# Shaping a minibinder against ribosome-binding factor A

An isoleucine on a helix of the target, ribosome-binding factor A from Eggerthellaceae, lay where both helices of a 67-residue minibinder met its surface. All structures and outcomes described here were predicted by a model, and none was measured.

Target sequence: MKKTNRKVDEQAKVEISNILMFEVSDPRLQFVTITGCKVSFDRAYAEVFYTTTPDNYADAEIALGKAKGHIRSVMARNLDWKKAPELRFRLDETIDNAVRIENQIESERERFGYDSEESEEGEL

Starting binder: RSARELFALAMRVHNIVLNAYANIKRLMESPGGASPETILANVREALRMYRLSRRLLKETIRELRAQ

This is the structural model for those sequences.
């Protein structure tokens, strides 16, 4: 297991989210949600996970690439760290993965006739 | 997929929904205001993801009953 410090990770996640809300005006970043962060122990770099609407993936990637220097500068001012980490933004694929699994289940239901409208005791 | 895997995925989707709610709140509370179209788009996306999480929970129940 790759170990990171949970408190440091959460601190970075909150700070980067706040910067995106209040310190960045690029409209392509308006729908970007930070979902997690992993900061290296030496704080040299951070993996920053995000999601956005599917039609904004390309624009968000470009805009984050252009904004990362500014985000890092604001982090340096706001956090009590010796230096701000280099930011590596990565798309959080959870939604895409969930849709893929749902599609697989739907395909099985059609083959086997599993009934999505069946009534079940205790369901609901 | 196992019920464990389905539930874990539902939980991860739910976490994303919570982050989306925070963004929607910011948009509604901003001085100068986000356009109604922008807010609506964000609410619709949050609803889509919430429904996905709900469906994953229903599949979790089905897997547990099949055991």

That isoleucine, target I95, touched binder V13 and I16 on helix 1 and M49 and L52 on helix 2. Target A98 and I101 extended this nonpolar strip, while M21 and F31 offered another patch. Each mutant was made from the current lead, initially the starting binder, and compared with it. All mutations were in the binder.

## The Q30 edge and the I95 core

T38V changed a threonine early in helix 2 that rested on target F31. The mutant ranked better and became the current lead. Valine lay against target Q30, and trading a hydroxyl for a methyl may have suited this partly nonpolar edge.

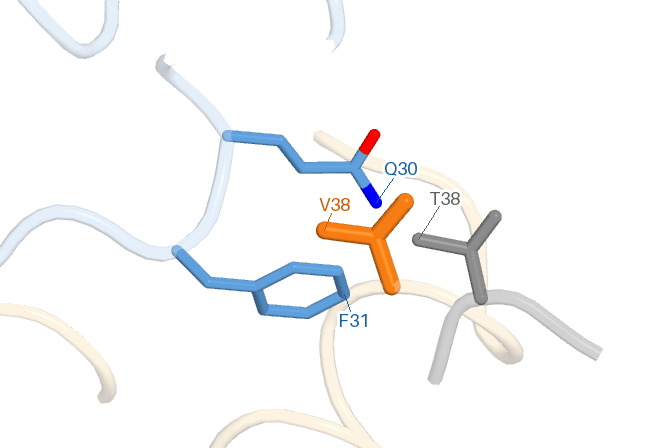
T38V beside target Q30 and F31, with the old side chain gray, the new one orange and target residues blue. These views use one predicted model apiece and draw its polar contacts as dashes; the text counts only contacts that most of the models share.

I16F/L52W/I61W put aromatic rings in place of I16, which touched target T35, T94 and I95; L52, which touched I95 and A98; and I61, which touched L124. The model judged binding far less likely and could not place the binder reliably. Crowding near target I95 was plausible, but no single mutation could be blamed.

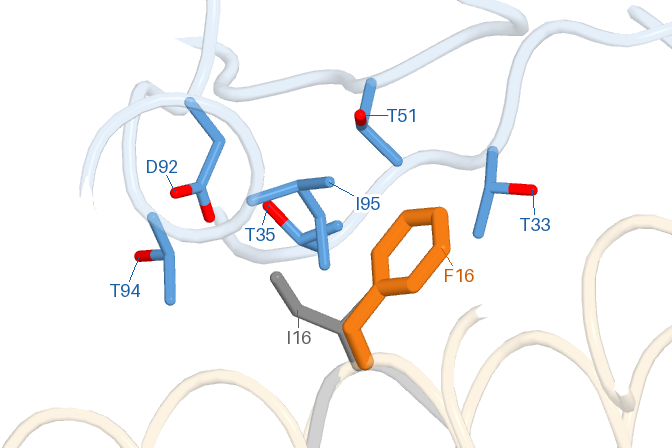
I16F laid onto the earlier design's pose, near target T35, T94 and I95.

V38D/R54Q replaced the valine against target Q30 and a helix 2 arginine that grazed target E120. The ranking hardly moved, so the lead stayed. Aspartate hydrogen-bonded to Q30 and glutamine found no steady partner, suggesting that this edge also accepted a polar contact.

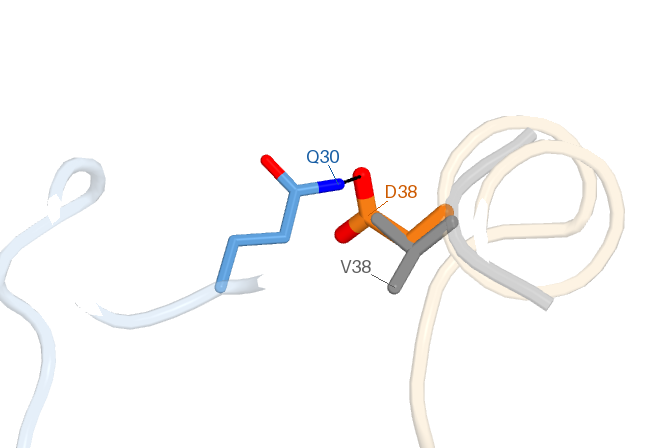
V38D beside target Q30.

I16A/N19D/V38T shortened the isoleucine on target T35, T94 and I95, changed an asparagine hydrogen-bonded to target K13, and restored threonine beside Q30. The modelled interface deteriorated sharply. D19 formed a salt bridge with K13, but A16 and T38 only brushed the target, and binder L52 lost I95. Lost packing probably outweighed the new charge pair.

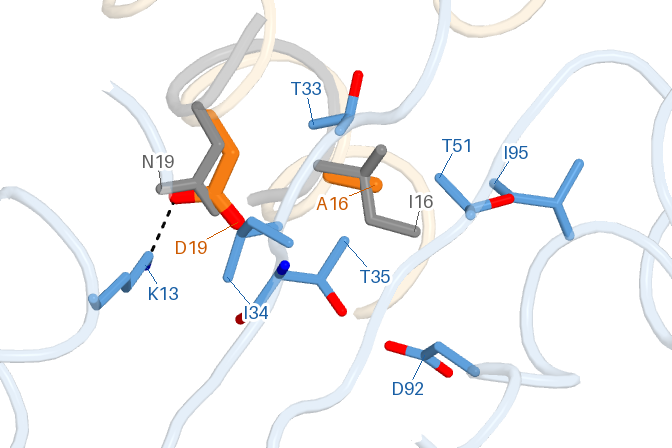
I16A and N19D near target K13, T33, T35 and I95.

A20T/V38N altered a helix 1 alanine that skimmed target T33, along with the valine on Q30. It performed about as well as the lead in silico and was set aside. Both new side chains made only glancing contact, which may explain the tolerance, although binder E45 lost target T53.

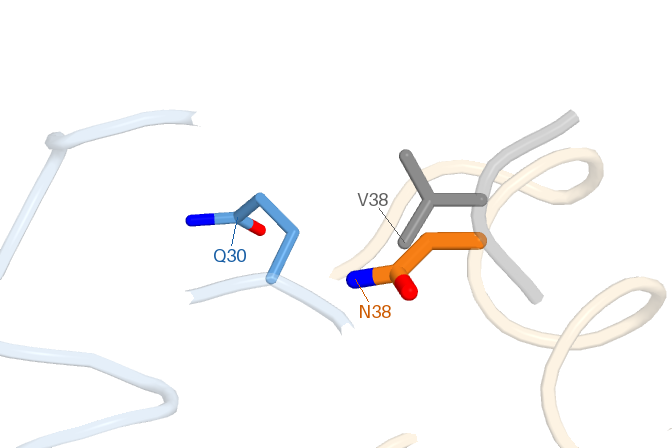
V38N beside target Q30.

I16M alone exchanged the branched side chain against target T35, T94 and I95 for a longer, flexible one. It ranked far worse. Methionine kept those partners, while binder N19 gained a hydrogen bond to the T35 backbone and E45 lost target T53. These contacts did not explain so large a drop, though the site may have preferred a compact, branched shape.

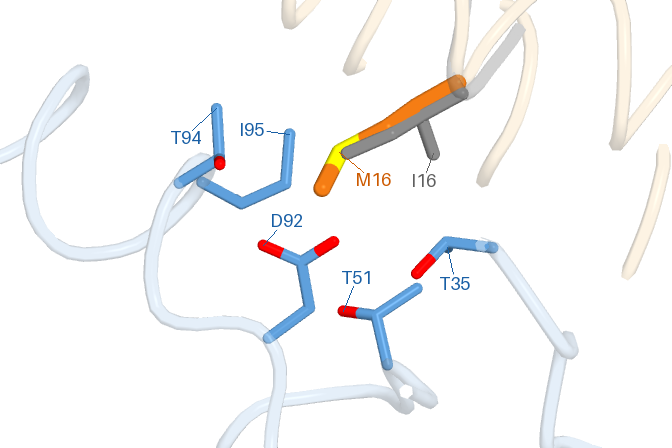
I16M among target T35, T94 and I95.

## The nonpolar patches and the acidic tail

L9E/K58E introduced acids at a helix 1 leucine lying on target A98 and I101 and a helix 2 lysine that brushed the target's acidic tail. The mutant underperformed badly in silico. E9 kept both partners and hydrogen-bonded to the A98 backbone, while E58 approached target E118. Either partial burial of a charge or repulsion could have been costly in this lead.

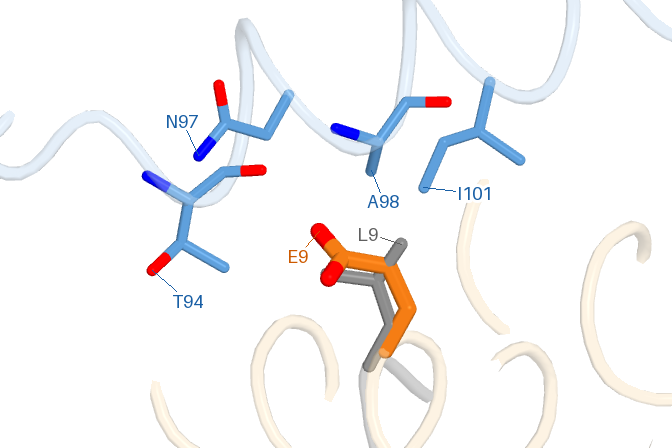
L9E near target A98 and I101.

L9H/I16T made two nonpolar contacts more polar: the leucine on target A98 and I101, and the isoleucine on T35, T94 and I95. By the model, it was far less likely to bind, and no dependable placement emerged. Threonine is branched like isoleucine, so its hydroxyl may have been unwelcome, though histidine could also have been responsible.

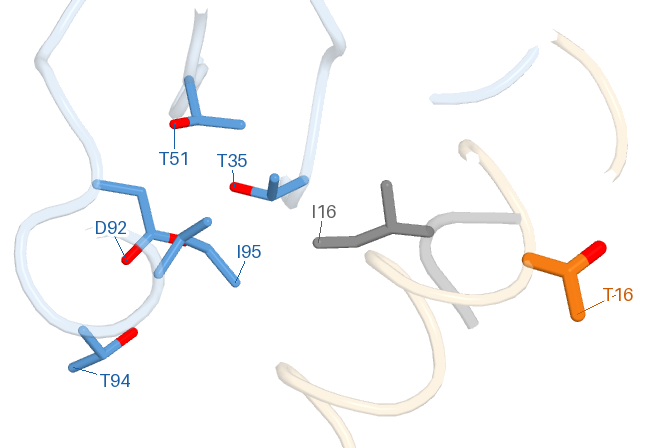
I16T near target T35, T94 and I95.

N23R/L52A/I61M changed residues resting on target M21, on I95 and A98, and on L124, respectively. The modelled interface deteriorated greatly. R23 kept M21 and hydrogen-bonded to the backbone of target Q30 and V32, but A52 merely grazed E102, as M61 did L124. The new bonds apparently could not make up for lost nonpolar packing.

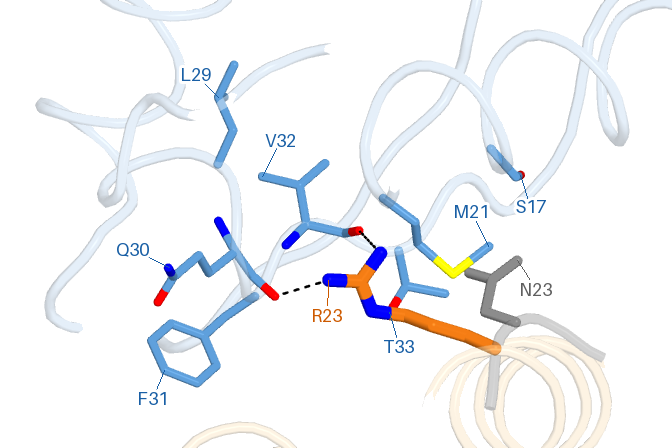
N23R near target M21, Q30 and V32.

K58R kept the positive charge on a residue that skimmed target S119, E120, G122 and L124. It ranked about level with the lead and was not kept. Arginine likewise touched the tail only lightly, so it probably added little.

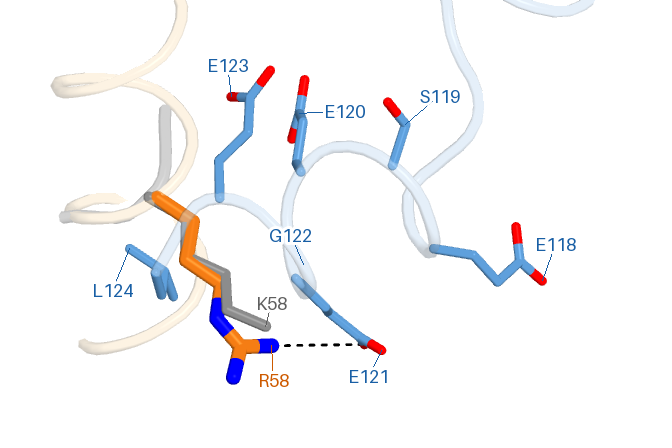
K58R beside target residues E118 to L124.

K58E reversed the charge of the same tail-grazing lysine. Binding was about as likely as before, by the model, and the lead stood. Glutamate made no lasting contact. This pointed to L9E, alone or in combination, as the source of the L9E/K58E loss.

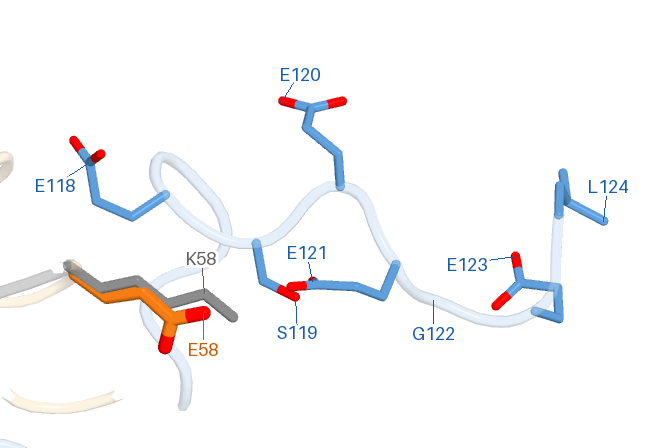
K58E beside target residues E118 to L124.

## The polar rim at T53 and T94

E45Y/R54K/R55K changed three helix 2 residues: E45 lay on target T53, R54 grazed E120, and R55 formed a salt bridge with E102. The mutant ranked far worse. Y45 still met T53, K54 had no steady partner, and K55 touched E102 without the bridge. Helix 1 gained some contacts, but binder V13 and L52 lost target I95 and I16 lost T35, suggesting a disturbed core.

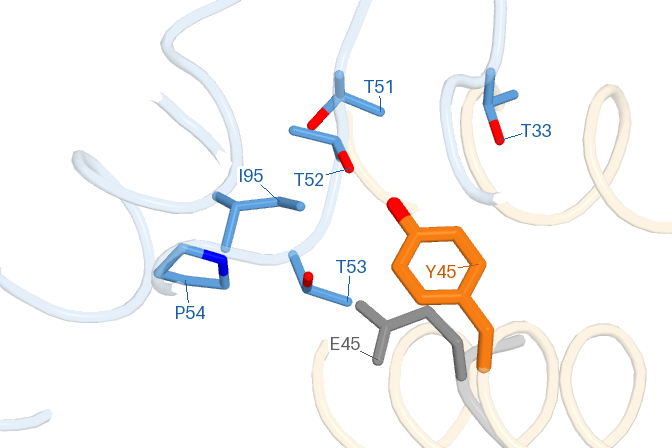
E45Y near target T53, P54 and I95.

R12H replaced a helix 1 arginine that only just reached target T94. In silico it underperformed by a wide margin. Histidine settled against T94, while binder L52 lost target I95. A ring at the rim may have shifted the binder, although the contacts left the cause uncertain.

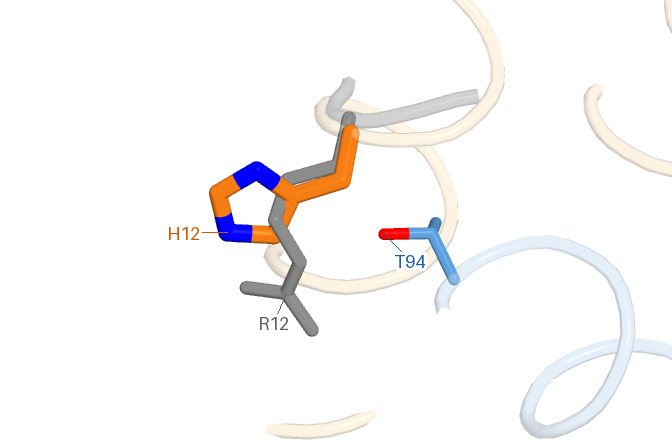
R12H beside target T94.

## The M21 patch

L27K/P31G changed a helix 1 leucine on target M21 and a loop proline with no steady target contact. The modelled interface improved, making this the current lead. Lysine kept M21 and hydrogen-bonded to the backbone of target Q30, a plausible use of its long hydrocarbon stem and charged tip. Binder R1 and R48 also gained target I101 and P54, respectively. Glycine made no lasting contact but might have relaxed the loop, so the credit could not be divided.

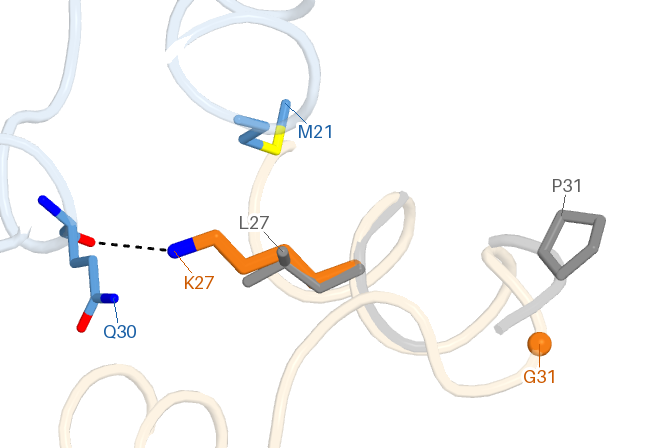
L27K and P31G with target M21 and Q30.

N23H put a ring in place of the helix 1 asparagine against target M21. This mutant ranked worse. Histidine still touched M21 and binder I16 gained target T51, but the recent contacts with I101 and P54 disappeared, hinting at a change in how the binder sat.

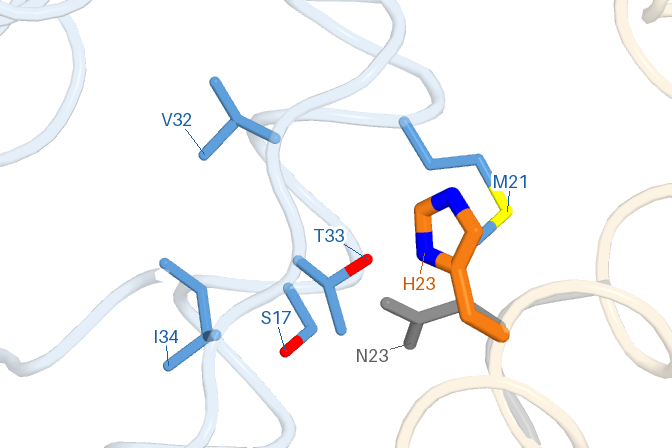
N23H near target S17, M21 and V32.

## Along the target helix from T94 to Q104

R1K/E45H/L52F altered the terminal arginine, which touched target I101 and hydrogen-bonded to Q104, the glutamate on T53, and the leucine on I95, A98 and E102. The model found it far less likely to bind. K1 kept only I101, H45 added a hydrogen bond to the target T52 backbone, and F52 traded A98 for V99. Binder V13 lost target I95 and R48 lost P54, perhaps because the phenyl ring wedged the surfaces apart.

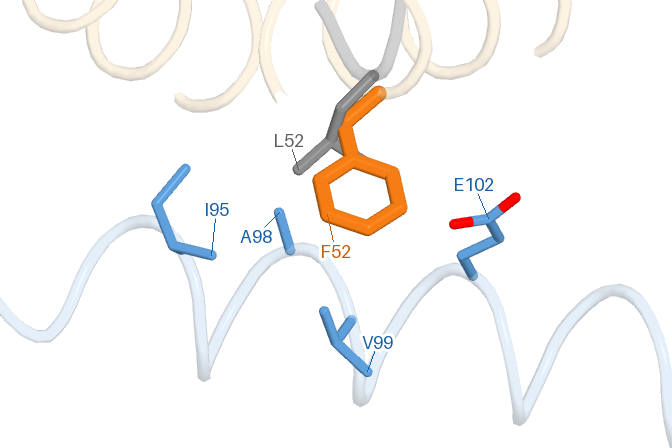
L52F against target I95, A98, V99 and E102.

R26Q/E45N/L52I changed a helix 1 arginine that touched target M21 and hydrogen-bonded to N18, plus the same glutamate on T53 and leucine on I95, A98 and E102. It outperformed the current lead in silico and replaced it. Q26 kept M21, N45 kept T53, and I52 lightly touched I95, A98, V99 and E102. These looser contacts did not explain the gain, and none of the mutations was tested alone.

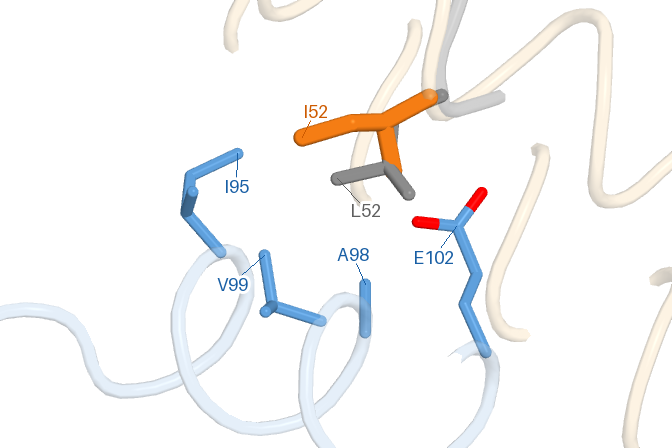
L52I near target I95, A98, V99 and E102.

L9E/I16V revisited the leucine on target A98 and I101 and trimmed the isoleucine on T35, T94 and I95. The ranking was essentially unchanged, and the lead was retained. E9 again kept its partners and hydrogen-bonded to the A98 backbone. V16 held its contacts and added target T51, while binder N19 hydrogen-bonded to the T35 backbone. Valine probably fitted because it is both branched and nonpolar, and the cost of L9E appeared to depend on the surrounding sequence.

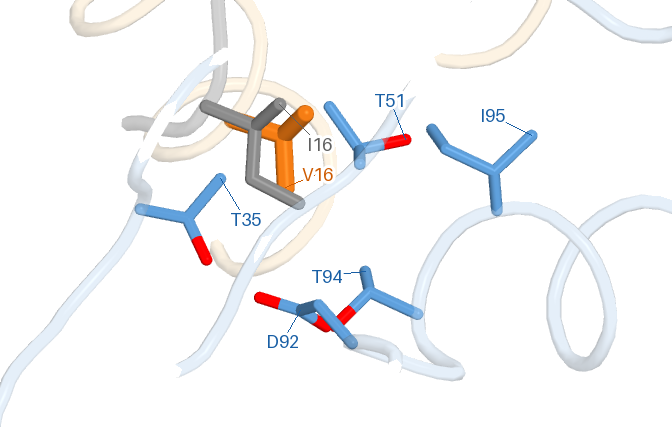
I16V among target T35, T51, T94 and I95.

## The whole interface

The best design carried R26Q/L27K/P31G/T38V/E45N/L52I. It ranked far better than the starting binder, and its interface was predicted with confidence.

Final binder: RSARELFALAMRVHNIVLNAYANIKQKMESGGGASPEVILANVRNALRMYRISRRLLKETIRELRAQ

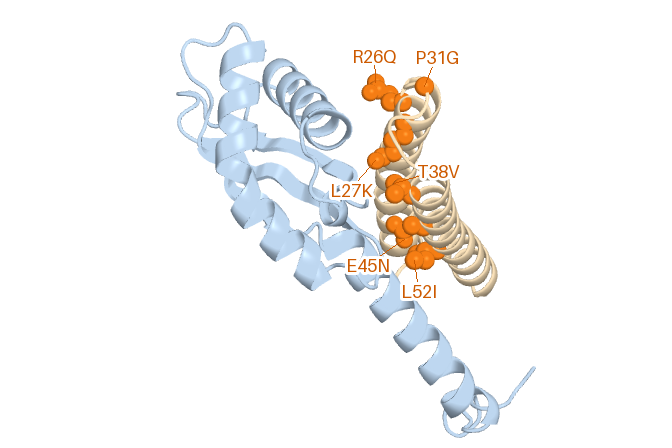
The final complex, with the target pale blue, the binder pale orange and side chains that differ from the start as orange spheres.

The predictions favored a compact nonpolar core, with binder V13, I16 and M49 against target I95. Position 16 did best with isoleucine or valine, and methionine alone was enough to cause a large drop. Position 52 accepted leucine or isoleucine, whereas alanine and aromatic rings appeared only in combinations that ranked far worse. Leucine was the safer choice at position 9, against target A98 and I101.

Around that core, the favored design placed N23, Q26 and K27 on target M21, with the lysine also reaching the Q30 backbone. Binder V38, A41 and N42 covered target F31, and N45 met T53. Binder R55 and E59 formed salt bridges with target E102 and R109, respectively, while positions 54 and 58, near the acidic tail, mattered little. The predictions argued against histidine at positions 12 and 23, and against giving up packing around target I95 for an extra hydrogen bond or salt bridge.